# Reviewing a minibinder against an Rrf2 family regulator

The target's N-terminal methionine stood out at this site, with side chains from two binder helices gathered around it. The target was an Rrf2 family transcriptional regulator from Phycisphaerae, and the binder was a three-helix design of 63 residues. Every structure here was computed, and every gain, loss or neutral effect was an estimate rather than a measurement.

Target sequence: MISRQVAMAAMCMGLIGREGSGDGMQIPDLVEMTGISRPTLGKVVNALARKKFVRTQRGVGGGVRLAKDAESVSLYDLCVAFDDPVIECHCSFGFGHCAEIGPCPPGCLCVAQHTKQVEYLKSTSVLDVADTMAPRLKQAAKRAEQAQRKR

Starting binder: GMTEFEAIMEMLWLYLNVQILKAIGMFEDYAKEVLKMLKELREELKDDPDNYEFVEKMIEILQ

Computed backbone of the complex, before any changes:
């Protein structure tokens, strides 16, 4: 299974790409938009910055801007950057890496399925992820904001 | 109980795994685990018709 960390990183990059300005997005605004806690968002952004997917900027309010064109950043690129096991060829019976267990016959089903998995990950951009989920996150953020103001 | 944000983040994660399963033409143990998690998430969404339906559609893909 793809990790929650990669899923969250993809969503964050996609949101910055769709909703950010030329200067990117401020951390507090990204927190408000997503409802992700500041500590969790900080970890995701720092991991993305270490791999040069984003740049963080000091100054008033602090900010995050994309260091790569969001249209060109795939789930596969993030899986590689985060060392996600989903990109590794695993045995369908749970024996671990196909190369570590022993030789599989040519045309092995596990290898064929892994190839299709990698193809999906390479064809799916961070923008595709955000376009799917952003409306639901925005609605949740608005409800949370309204509840706080009425207390 | 699960917060609304926690539920939506689970939906994102499970959605991506459903797309992977659809792409590979199902992988029996993987699909069983994702299907179990989707059914559990659906129970958390009983009072949220739009997100309940989104999860229902994902369950239909795997069944």
């Amino acid at each position: 299974m793809i990790s929650r960390q990669v899923a969250m990183a993809a969503m964050c990059m996609g949101l910055i790409g769709r909703e950010g300005s030329g200067d990117g997005m401020q951390i507090p605004d990204l927190v408000e938009m997503t409802g992700i806690s500041r500590p969790t968002l900080g970890k995701v952004v720092n991991a993305l910055a270490r791999k040069k997917f984003v740049r963080t900027q000091r100054g008033v309010g602090g900010g995050v801007r994309l260091a790569k064109d969001a249209e060109s950043v795939s789930l596969y690129d993030l899986c590689v950057a985060f060392d996600d096991p989903v990109i590794e060829c695993h045995c369908s019976f749970g024996f671990g890496h196909c190369a570590e267990i022993g030789p599989c016959p040519p045309g092995c089903l596990c290898v064929a399925q892994h190839t299709k998995q990698v193809e999906y990950l390479k064809s799916t951009s961070v923008l595709d992820v955000a376009d799917t989920m952003a409306p639901r996150l925005k609605q949740a953020a608005k409800r949370a904001e309204q509840a706080q103001r009425k207390r | 109980g699960m917060t609304e944000f926690e539920a939506i983040m689970e939906m994102l994660w499970l959605y991506l795994n459903v797309q992977i399963l659809k792409a590979i033409g199902m992988f029996e143990d993987y699909a069983k685990e994702v299907l179990k998690m989707l059914k559990e998430l659906r129970e958390e969404l009983k009072d949220d018709p739009d997100n309940y339906e989104f999860v229902e559609k994902m369950i239909e893909i795997l069944q």

Helix 1 of the binder made most of the starting contacts, while helix 2 touched target M1 and helix 3 reached target M133 and R136. All mutations were in the binder. Each mutant was built on, and compared with, the best design so far, called the baseline.

## 1. M9F/Y15W/Q19E

In helix 1, M9 lay against target M8 and M11, Y15 against target T132, and Q19 against target Y120. Swapped into the starting design, these mutations boosted predicted binding, and the mutant became the baseline. F9 added target R4 and A7, W15 added target V129, and E19 stayed on Y120, although binder M11 and L12 lost some packing. The larger aromatics may have covered the surface better, but their contributions were not isolated.

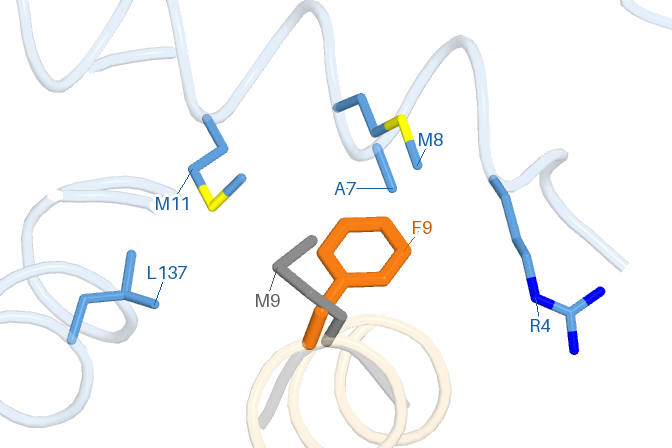
M9F is shown with the old side chain gray, the new one orange, and target R4, A7, M8, M11 and L137 blue. Each close-up shows one of several predicted models, with close polar atoms joined by dashes; the text counts only contacts that most of the models share.

## 2. W13Y

W13, in helix 1, rested on target M1 and R4 and hydrogen-bonded to the backbone of target I2. The modelled interface after W13Y was less stable. Tyrosine kept the bond and also touched target I2, S3 and A7, while binder F9 left A7. The wider contacts did not explain the decline, though the larger indole may have fitted better.

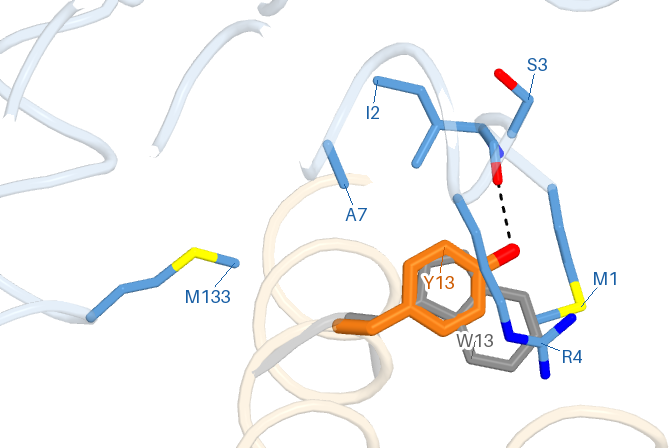
W13Y is shown beside target M1, I2, S3, R4 and A7.

## 3. L16V

L16, midway along helix 1, sat against target A7. All told, the L16V mutant was predicted to bind far more weakly. Valine touched target I2 instead, and neighboring contacts shifted, with binder I20 losing I2 and binder A23 losing target Y120. A shorter, beta-branched side chain probably suited both this hydrophobic patch and the helix less well.

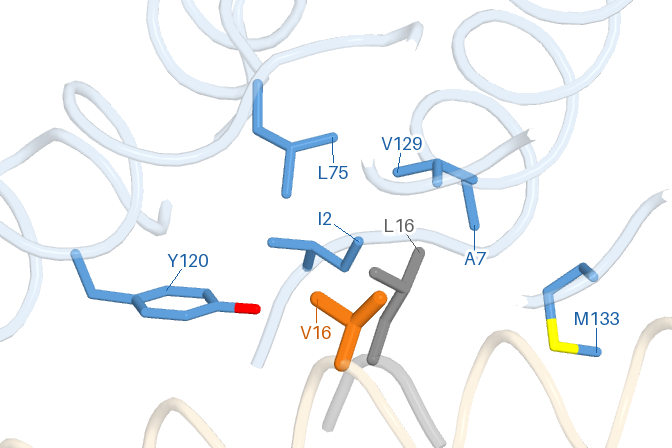
L16V is shown among target I2, A7, L75 and Y120.

## 4. W15F/N17A/I20N

Along helix 1, W15 covered target V129 and T132, N17 touched target M1 and bonded to the I2 backbone, and I20 met target I2, Q117 and Y120. With these mutations, the complex was expected to form far less readily. No reliable binding geometry emerged. Removing a hydrogen-bonding group, making a packed position polar and shrinking a ring could each have contributed.

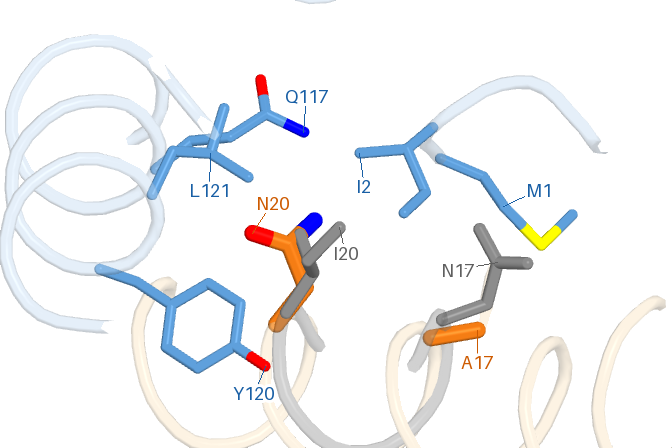
I20N and N17A are shown near target M1, I2, Q117 and Y120.

## 5. E19Q

E19 leaned on target Y120 from helix 1, and this mutation restored the starting glutamine. Calculations on E19Q suggested much poorer binding, and the binder could not be placed with confidence. The two side chains are similar in size, so the negative charge probably mattered in this background. The contacts did not show why, as E19 had no salt bridge to the target.

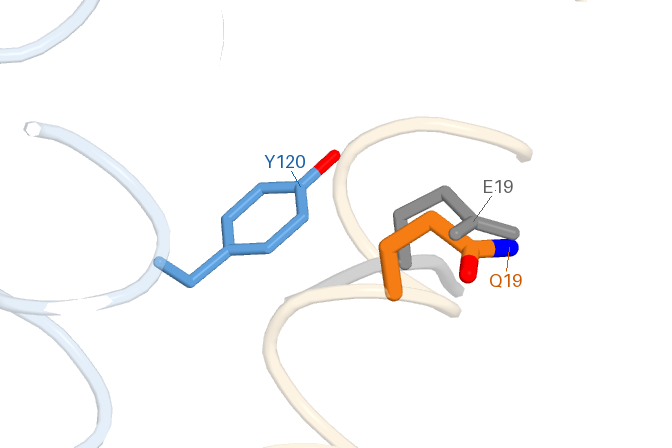
E19Q is shown next to target Y120.

## 6. Y30F

Y30 reached from helix 2 to target M1. Against the target, the Y30F form was predicted to perform worse than the baseline. Phenylalanine still touched M1, leaving the decline unexplained by contacts. The hydroxyl may have suited a partly exposed position.

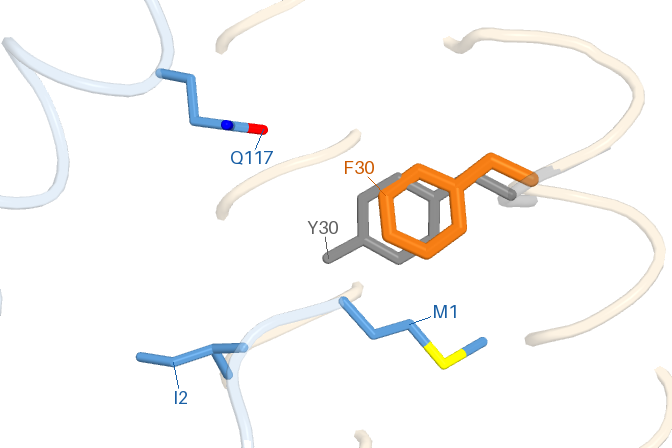
Y30F is shown with target M1, I2 and Q117.

## 7. F9I

F9 nestled among target R4, A7, M8 and M11. Introduced into the baseline, F9I severely impaired predicted binding and left no dependable model of the complex. Hydrophobicity alone seemed insufficient here. Isoleucine branches near the backbone and lacks the reach of phenylalanine or the original methionine.

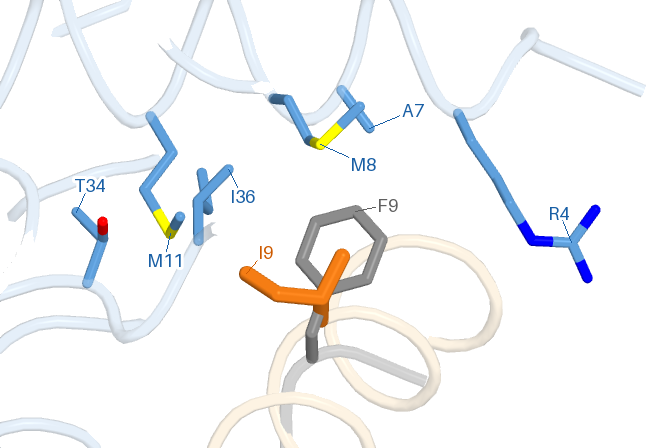
F9I is shown among target R4, A7, M8, M11, T34 and I36.

## 8. F9K/E10L/M37N

F9 occupied the patch around target M8 and M11, E10 formed a salt bridge with target R4, and M37 in helix 2 touched target M1. The interface after these mutations was computed to be far less stable, with no trustworthy arrangement to inspect. Possible causes included a charge in a nonpolar patch, the removal of R4's acidic partner and poorer packing around M1.

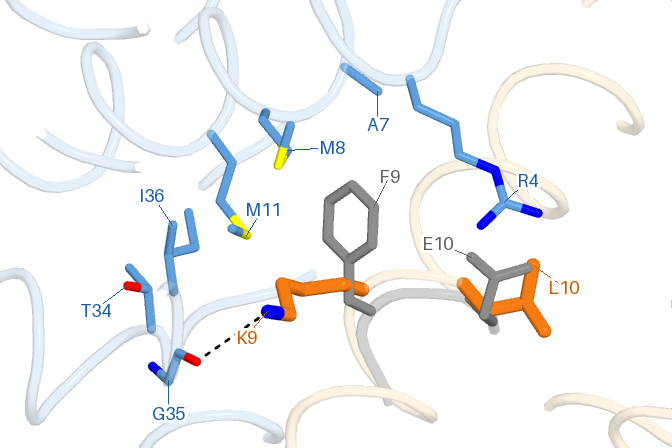
F9K and E10L are shown near target R4, A7, M8 and M11.

## 9. L16A/E33R/D48L

L16 touched target A7, E33 in helix 2 touched target M1, and the loop residue D48 paired with target R143. Overall, this mutant was expected to bind much more weakly. A16 only grazed target I2 and Y120, R33 scarcely reached M1, and L48 met R143 without a salt bridge. Binder N51 also lost its hydrogen bond to target R136. Lost bulk at position 16 was a likely contributor, given L16V.

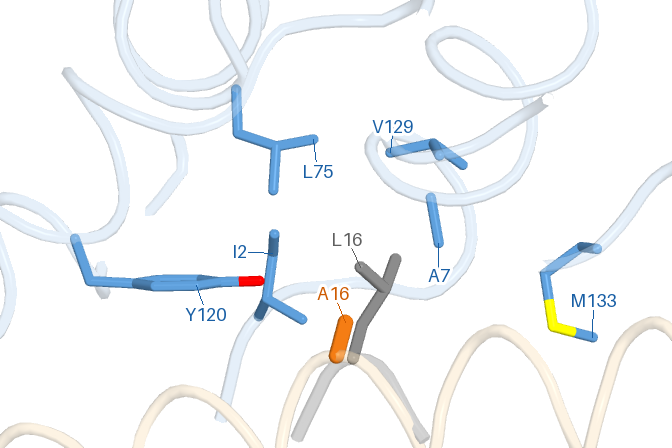
L16A is shown among target I2, A7, L75 and Y120.

## 10. F27D

F27, in the loop after helix 1, lay against target Q113. Upon F27D, the complex was predicted to form far more readily, and this mutant became the baseline. Aspartate hardly touched Q113, but binder F5 gained target L137, and F9 exchanged target A7 for T34 and I36. The bridge from binder D48 to target R143 disappeared. A small polar residue may have suited the loop and let helix 1 settle differently, since the local contact did not explain the gain.

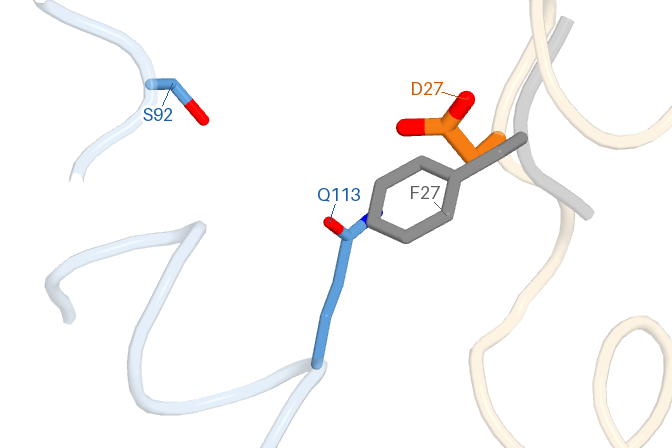
F27D is shown beside target S92 and Q113.

## 11. L12F/W13Y/N17Q

In helix 1, L12 contacted target A7, M11 and M133, W13 covered target M1, I2, R4 and A7, and N17 touched M1. Both W13 and N17 bonded to the I2 backbone. Modelling this mutant suggested far poorer binding. Both bonds survived and F12 added target V129, but Y13 packed only against target S3 and R4, and binder F5 and F9 lost their recent gains. W13Y had already been unfavorable alone, and extra bulk at 12 or 17 may have displaced the helix.

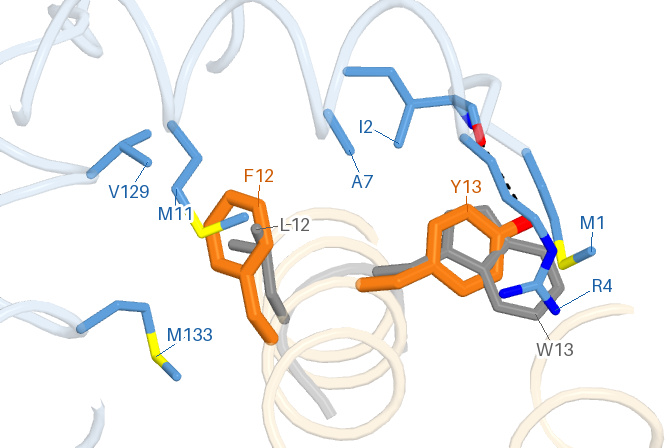
W13Y and L12F are shown with target M1, I2, R4, A7, M11 and M133.

## 12. F5I

Near the start of helix 1, F5 spread across target T34, G35, L137, A140 and A141. In the prediction, the F5I form performed about on a par with the baseline, which kept F5. Isoleucine retained only G35 and A140, while binder W15 gained target M133 and D48 again bridged to target R143. Either those gains compensated or the ring's extra contacts contributed little.

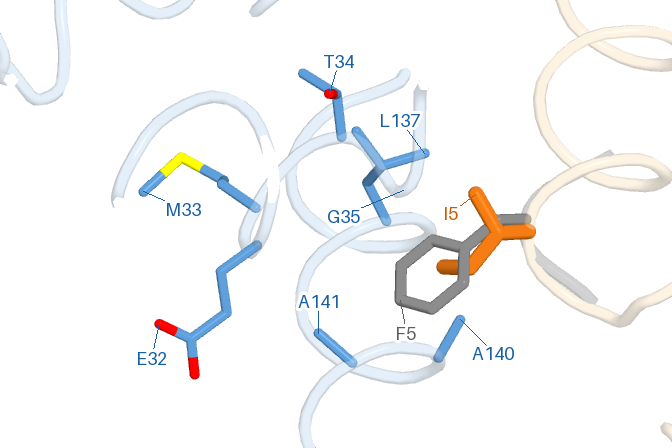
F5I is shown near target T34, G35, L137, A140 and A141.

## 13. F5Q/I24Q/D27T

F5 covered the patch around target G35 and A140. At the other end of helix 1, I24 met target Q113, K116 and Q117, and nearby D27 brushed Q113. Placed in the baseline, these mutations impaired predicted binding. Q5 hydrogen-bonded to the backbone of target E32 but packed less widely, Q24 lost K116, and T27 remained marginal. Because F5I had tolerated the same loss of packing, the cost may have come from polarity at 5 or from the other mutations.

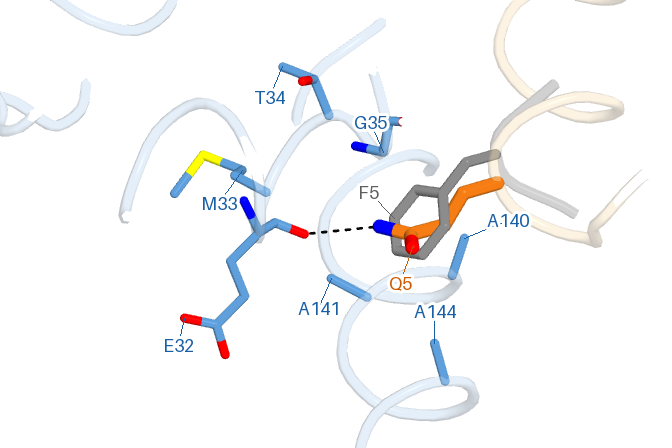
F5Q is shown near target E32, T34, G35 and A140.

## 14. F9Y

F9 now lay among target M8, M11, T34, I36 and L137. The modelled interface after F9Y was about as stable as before, and F9 was retained. Tyrosine gained a hydrogen bond to the T34 backbone but lost M8, while binder M11 left target R136. The shared ring probably did most of the work, with the new bond offset by lost packing or the cost of burying a hydroxyl.

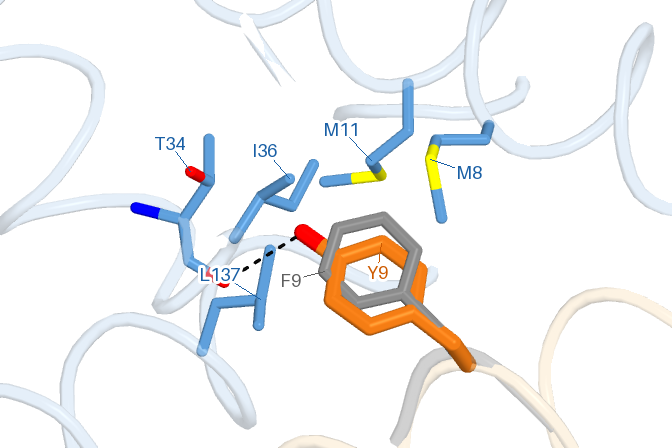
F9Y is shown among target M8, M11, T34, I36 and L137.

## 15. E10W/L12V/E19R

E10 paired with target R4, L12 sat against target A7, M11 and M133, and E19 touched target Y120. Taken together, the mutations gave a design predicted to bind far more weakly. W10 rested on R4 without a salt bridge, V12 kept only M133, and R19 stayed on Y120. All three were plausible causes, and a penalty for reversing the charge at 19 would agree with E19Q.

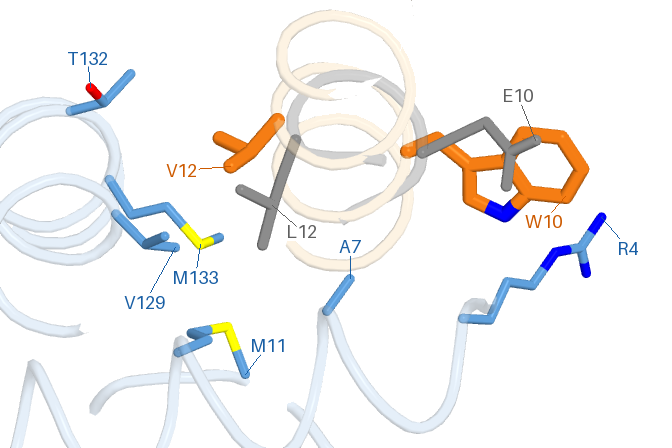
L12V and E10W are shown with target R4, A7, M11 and M133.

## 16. E4D/F5K/N51T

E4 touched target A140 and formed a salt bridge with R143, F5 covered the neighboring patch, and N51 in helix 3 hydrogen-bonded to target R136. After these mutations, the complex was expected to form much less readily. Neither D4 nor T51 held a lasting contact, probably because they lacked the reach. K5 made a salt bridge and a backbone hydrogen bond with target E32, apparently too little to compensate.

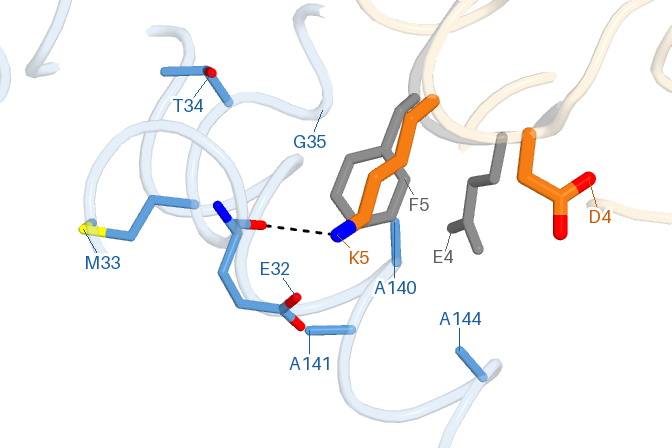
F5K and E4D are shown near target E32, G35, A140 and A144.

## 17. F9P/L16M/D27F

F9 filled the space around target M8, M11 and I36, L16 met target I2 and A7, and D27 skimmed target Q113. Calculations on this mutant pointed to much poorer binding and gave no credible placement. Proline may have distorted helix 1 while removing the ring, and D27F undid a favorable mutation. The effect of L16M could not be separated.

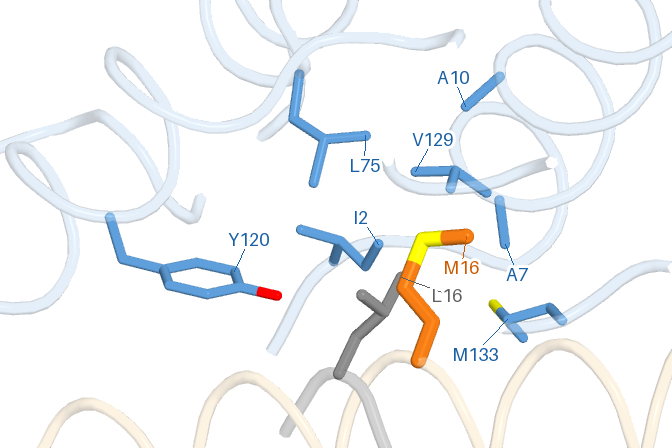
L16M is shown among target I2, A7, L75, Y120 and V129.

## 18. E4Y/E10W/F54I

E4 and E10 paired with target R143 and R4 respectively, while F54 in helix 3 rested on target M133 and R136. Against the target, this form was predicted to perform far worse than the baseline, and its bound position was uncertain. Removing both acids probably cost the salt bridges, and isoleucine may have given less support from helix 3.

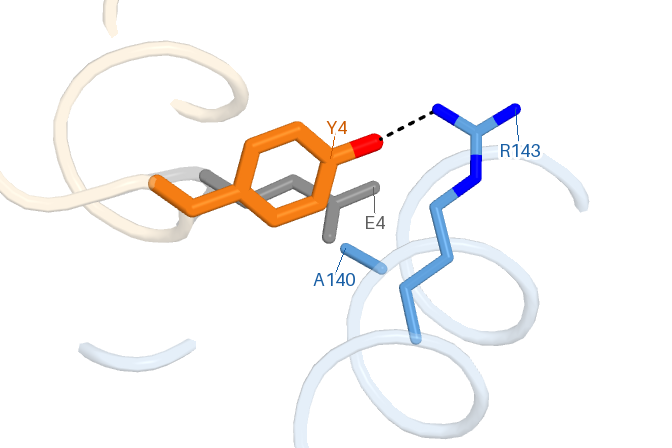
E4Y is shown beside target A140 and R143.

## The final design and what the predictions favored

The best design was mutant 10, which carried M9F/Y15W/Q19E/F27D. It was predicted to bind far better than the starting design, with a confidently modelled interface.

Final binder: GMTEFEAIFEMLWLWLNVEILKAIGMDEDYAKEVLKMLKELREELKDDPDNYEFVEKMIEILQ

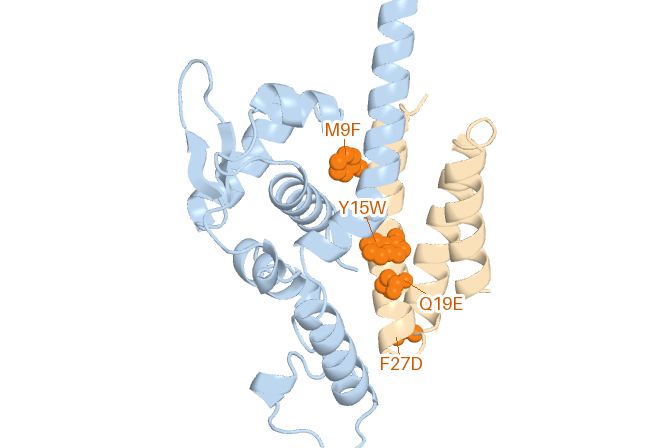
The final complex is shown with the target pale blue, the binder pale orange, and side chains that differ from the start as orange spheres.

The predictions favored an interface carried by the hydrophobic face of binder helix 1. Position 9 did best with phenylalanine or tyrosine against the patch around target M11 and I36, and position 16 preferred leucine to valine beside target I2 and A7. At the target's N-terminus, binder W13 outperformed tyrosine and Y30 outperformed phenylalanine. Binder L12, W15, N17, I20 and I24 completed the contact surface, but were changed only alongside other residues.

Around that surface, the predictions favored acidic side chains at binder positions 19 and 27, although neither formed a salt bridge with the target. They also supported keeping binder E4, E10 and N51 opposite target R143, R4 and R136, on the weaker evidence of combined mutations. Position 5 accepted either phenylalanine or isoleucine.

The clearest things to avoid were isoleucine at 9, a shortened side chain at 16, loss of the charge at 19 and phenylalanine at 27. Mutants that put polar residues into the hydrophobic face also fared poorly, and an added contact or hydrogen bond did not by itself mean better predicted binding.